Scientist: The starting design is a 91-residue minibinder against a helix-turn-helix domain-containing protein from Bacillota.

Target sequence: MSKNLLTIFQNEKEIIPENLISLKLGVKKRTGEQFAKATTNDGKTYIKSFSYTGVEEQKLITIPNYLNKNQRNEIIKDLARTYTQDDIADMLGVSQSTVSNVLRNNTANKK

Starting binder: SEREELEEQISYYSRWIDFLQRVINTAEEDLIRQAEFAEELAAASEEERAEIEAKAPDYDAATPENIENLKAFKRELIEDRAELEEQLANL

How does it sit?

Colleague: Binder helix 1 lays Y12, W16 and F19 on a hydrophobic patch that includes target L6, P17, L20 and L23, while binder R15 pairs with target E18. From helix 3, N66 and N69 hydrogen bond to the backbone of the target strand around L25, and L70 and F73 pack against it. In the binder's loop, Y59 hydrogen bonds to the backbone of target I21 and D60 pairs with target K37. These structures, and all the effects on binding, are computed rather than measured.

Scientist: What happens with W16M, L20I and F73L?

Colleague: Predicted binding is about unchanged. Binder W16 spans target L6, I15, I16, P17 and L20, whereas methionine keeps only P17. L73 retains target L25 but loses N4 and L5, and position 20 grazes target L23 either way. The contacts don't explain why these losses cost so little. The starting design remains the incumbent.

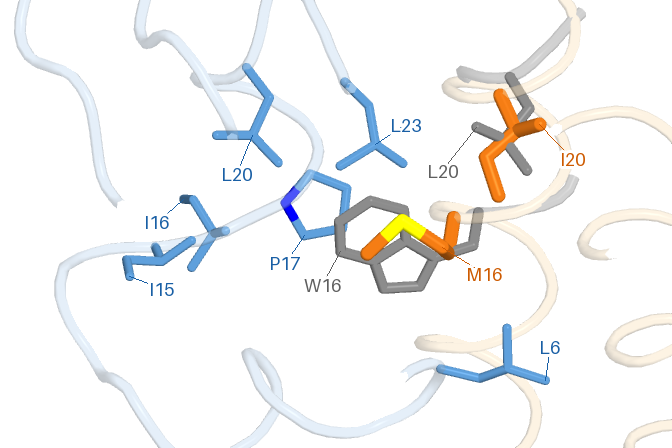
W16M and L20I near target L6, P17, L20 and L23, with old side chains gray, new ones orange and target residues blue. These views use one predicted model apiece and draw its polar contacts as dashes; a bond that most other predictions lack is treated as absent in the text.

Scientist: And F19Y, N66E and N69E?

Colleague: Computed binding goes down. The pose shifts, and Y19 loses target I21. E66 gains a salt bridge to target K24, but both asparagines' hydrogen bonds to the strand disappear, and E69 finds no steady partner. The new charge pair may be too little compensation.

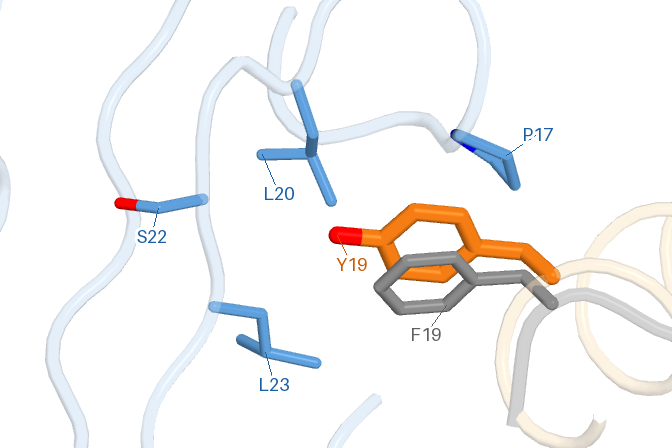
F19Y near target P17, L20 and L23, with the old binder superposed on the new pose.

Scientist: How about A61I, L70M and L84E?

Colleague: They make no real difference to predicted binding. I61 reaches target S22 and K24, but M70 lets go of target L25, and binder Y59 loses its contacts. Gains and losses may cancel. Position 84 stays clear of the target.

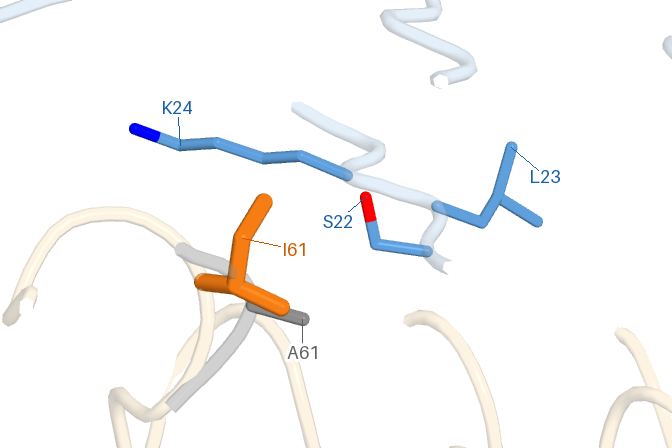
A61I beside target S22, L23 and K24.

Scientist: What do Y12L, R15Y and F19W do in helix 1?

Colleague: That mutant is predicted to bind more weakly. L12 still meets target L6, and W19 reaches target L5 while losing I21. Y15 hydrogen bonds to target E18, but a neutral side chain cannot replace arginine's salt bridge, which may be part of the cost.

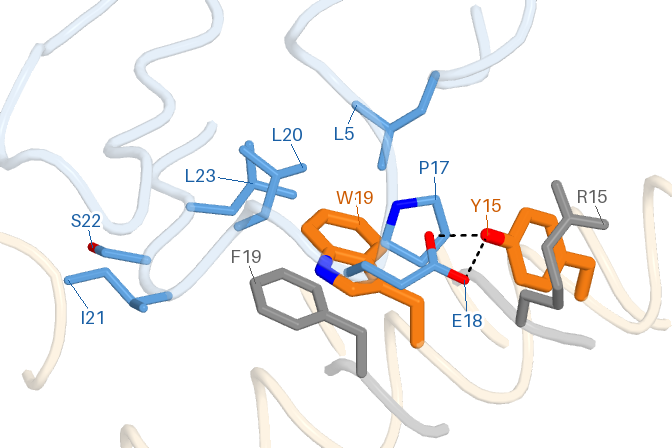
F19W and R15Y near target L5, P17, E18 and L20.

Scientist: And Y12F, R15Q and A61G?

Colleague: Predicted binding is greatly reduced. F12 keeps target L6, but Q15 loses target E18 and only brushes P17. G61 makes no steady contact, and binder Y59 and N66 each lose a hydrogen bond to the strand. A missing charge pair and a floppier loop could both contribute.

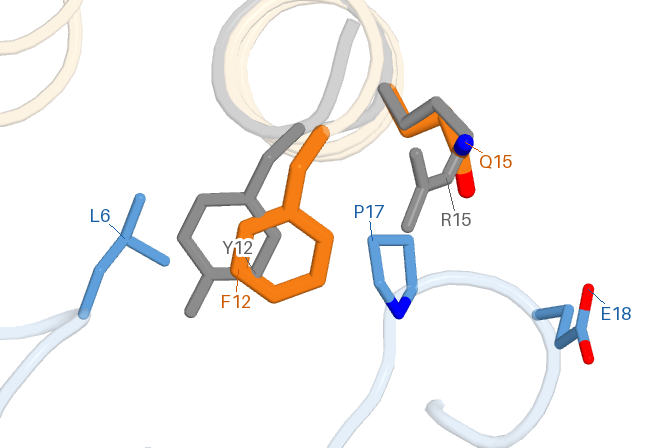
R15Q and Y12F with target L6, P17 and E18.

Scientist: What comes of W16F, P57V and L70F?

Colleague: Computed binding falls sharply, and no reliable pose emerges, so the new contacts are unknown. Binder P57 only grazes target K69 in the incumbent, whereas W16 and L70 both sit on the hydrophobic surface. Any of the three mutations could be responsible.

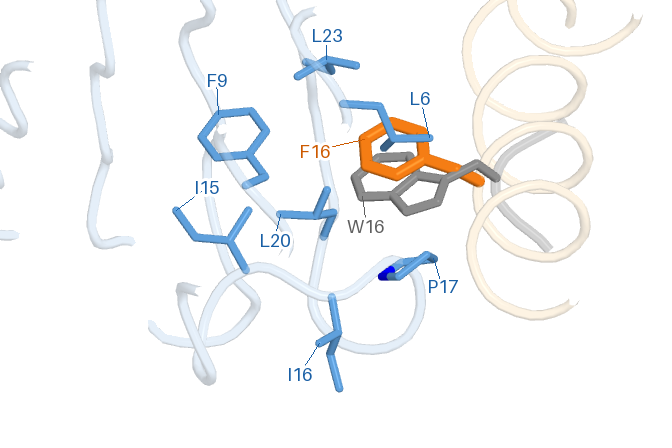
W16F amid target L6, I15, I16, P17 and L20.

Scientist: What about D58E, A61I and L70F?

Colleague: These are predicted to destabilize the complex severely, again with no trustworthy pose. Binder D58 and A61 have only glancing contacts in the incumbent, and A61I was tolerated earlier. Suspicion falls on L70F, shared with the previous mutant: a rigid ring may fit poorly against target L23 and L25, though it is never tested alone.

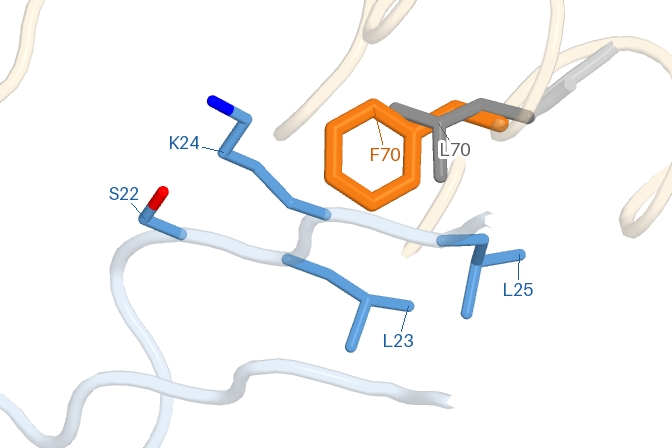
L70F near target L23 and L25, with the mutant superposed on the earlier design's pose.

Scientist: How do Y13F, F19T and F73A fare?

Colleague: Computed binding goes up, making this the new incumbent. T19 gives up target I21 and L23, keeps P17 and L20, and adds a hydrogen bond to the P17 backbone. A73 merely skims target N4 and L25, and F13 has no steady contact. The pose shifts, bringing binder Y12 to target Q10 and W16 to target F9. Removing two bulky rings may let the helices settle differently, but no single mutation can take the credit.

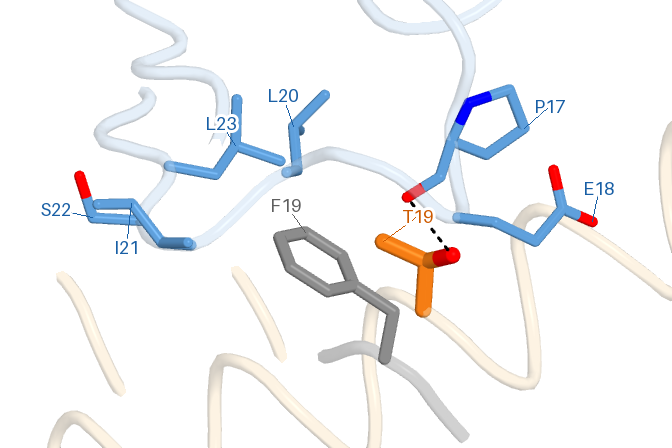
F19T beside target P17, L20, I21 and L23.

Scientist: On that background, what about N66E, N69F and L70V?

Colleague: The mutant is predicted to bind more tightly and becomes the incumbent. The asparagines' backbone hydrogen bonds give way to packing: E66 lies against target K24, L25 and F35, and F69 covers target L25 and G26. The smaller V70 keeps target L23 and L25. The pose moves again, placing binder Y12 and F13 on target L6. N66E also appeared in a mutant predicted to be weaker, so its value may depend on its neighbors, such as a ring rather than a charge at 69.

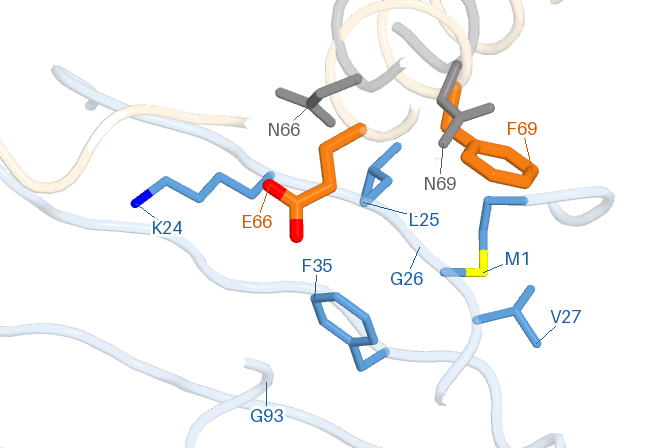
N66E and N69F against target K24, L25, G26 and F35.

Scientist: What follows from R22M, P57Y and D60L?

Colleague: Predicted binding drops a long way. In the incumbent, binder R22 hydrogen bonds to the backbone of target P17 and L20, while D60 forms salt bridges with target K24 and R72 and a hydrogen bond with Y66. The hydrophobic replacements keep none of this, and Y57 adds no steady contact. Binder D58 also loses contacts with target N68, K69 and N70, suggesting that the loop's polar contacts support each other.

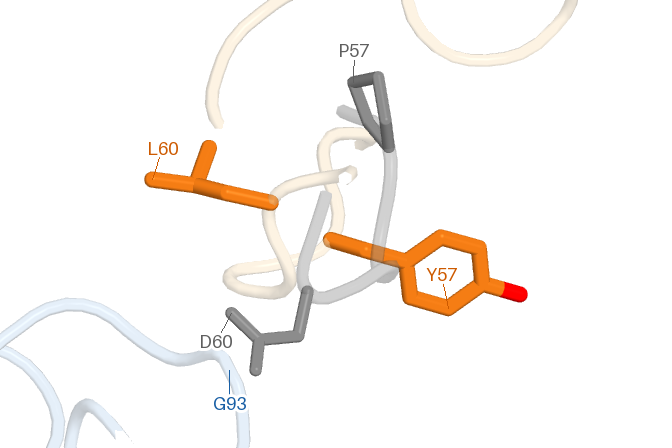
D60L and P57Y near target G93, with the old binder superposed on the new pose.

Scientist: And R15H, V23Y and A73M?

Colleague: Computed binding is far lower, and the pose is too uncertain to read. Histidine is shorter than arginine and mostly neutral, so it would probably lose the salt bridge to target E18. Binder V23 rests on target S22 and L23, and A73 on target L5, where larger side chains might crowd this pose.

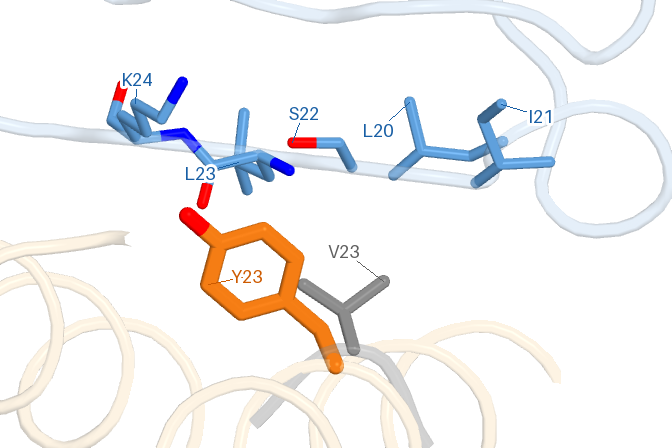
V23Y near target S22 and L23, with the mutant superposed on the earlier design's pose.

Scientist: Where do F13L, D58S and L77K lead?

Colleague: To much weaker predicted binding, without a dependable pose. Binder F13 and L77 both pack against target L6 in the incumbent, so lysine would put a charge beside a hydrophobic contact. Serine might also miss the hydrogen bonds that D58 makes to target N70. Both explanations are tentative.

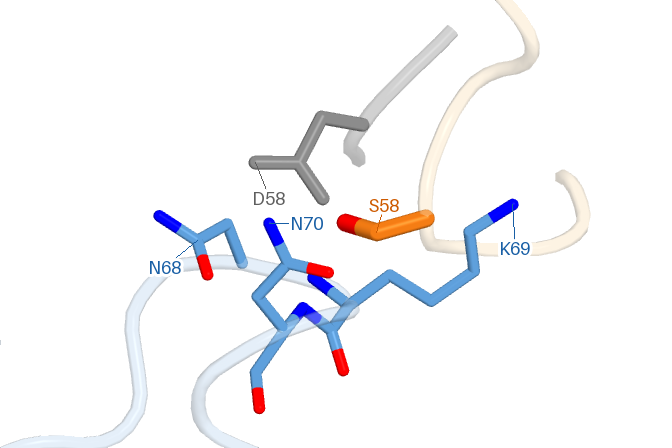
D58S near target N68, K69 and N70, with the mutant superposed on the earlier design's pose.

Scientist: What about L20E, D58L and A62D?

Colleague: They are predicted to destabilize the complex greatly. Binder E20 loses leucine's contact with target L5, while D62 stays against target K24. L58 packs along target Y66 through K69 but loses the hydrogen bonds to K69 and N70, and binder D60 parts from target K24. The added packing seems a poor substitute for those polar links.

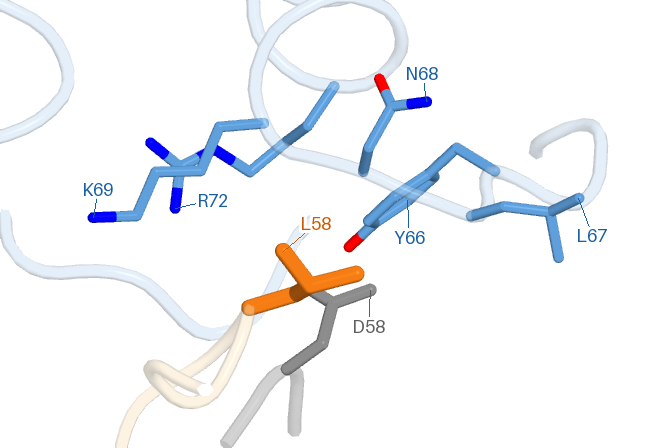
D58L near target Y66, L67, N68, K69 and R72, with the old binder superposed on the new pose.

Scientist: How does it go with D60E, V70G and D80Y?

Colleague: Predicted binding is heavily reduced, and the pose shifts. E60 keeps the salt bridge to target K24, but loses Y66 and R72 and comes near the like charge of target D90, so length seems to matter as well as charge. Glycine at 70 gives up target L23 and L25 and may loosen the helix. Y80 finds no steady partner.

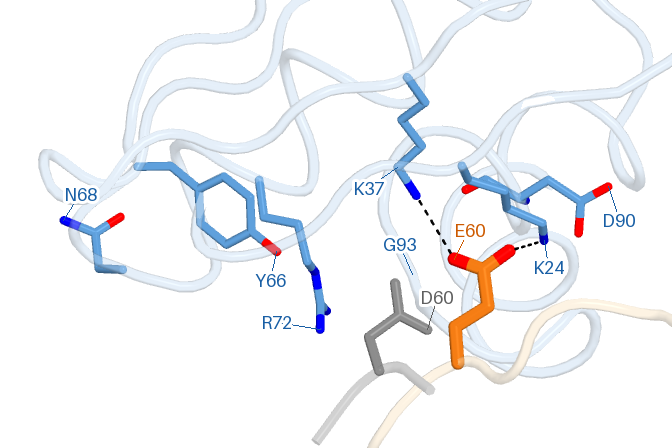
D60E among target K24, Y66, R72 and D90.

Scientist: And F13N, D58P and A62G?

Colleague: Computed binding goes down. N13 and G62 keep only a light touch on target L6 and K24, respectively. Proline has neither a backbone NH nor a carboxylate, and P58 loses the hold on target N68 through N70. Binder D60 also loses target Y66 and R72, again suggesting that the two aspartates work together.

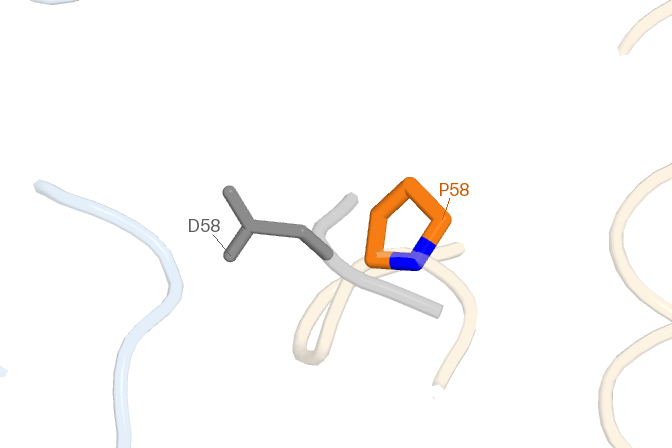
D58P, with the old binder superposed on the new pose and no target residue close enough to draw.

Scientist: What do T19L, V23L and D60Y do?

Colleague: That mutant is predicted to bind far more weakly. Binder L19 and L23 keep the same packing partners, but leucine cannot make threonine's hydrogen bond to target P17. Y60 stays on target K24 without either salt bridge, and binder R22 and D58 lose hydrogen bonds too. Lost polar contacts are the likely cost.

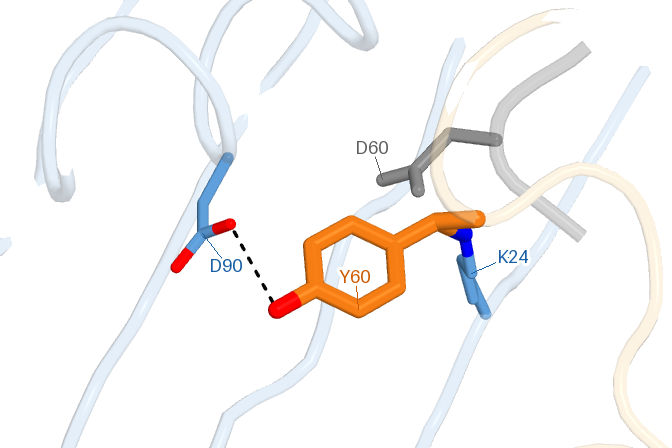
D60Y near target K24 and D90, with the old binder superposed on the new pose.

Scientist: Which design comes out best overall?

Colleague: The one carrying Y13F, F19T, F73A, N66E, N69F and L70V. Its predicted binding is far better than the starting design's, and its interface is modelled with confidence.

Final binder: SEREELEEQISYFSRWIDTLQRVINTAEEDLIRQAEFAEELAAASEEERAEIEAKAPDYDAATPEEIEFVKAAKRELIEDRAELEEQLANL

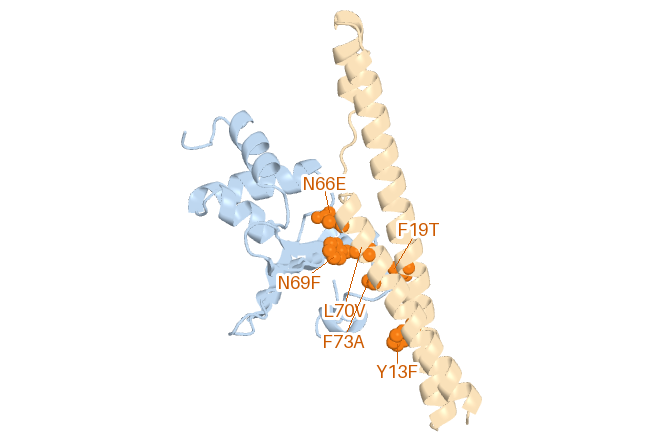
The whole final complex, with the target pale blue, the binder pale orange and side chains that differ from the start as orange spheres.

Scientist: So what does this target want from a binder?

Colleague: The predictions favor hydrophobic cover around target L5 and L6, supplied by binder Y12, F13, W16, L20 and L77, with W16 extending to target P17. Along the target strand, they favor E66 and an aromatic F69, with compact side chains nearby: valine at 23 and 70, and alanine at 73.

They also favor well-placed polar groups. Binder R15 pairs with target E18, while T19 and R22 hydrogen bond to the backbone at target P17. In the loop, D58 holds target K69 and N70, and D60 links target K24, Y66 and R72.

They disfavor replacing R15 or either loop aspartate, putting phenylalanine or glycine at 70, restoring bulk at 19 or 73, and adding charge at 20 or 77. Every mutant combines several mutations, so each preference for a single position remains an inference.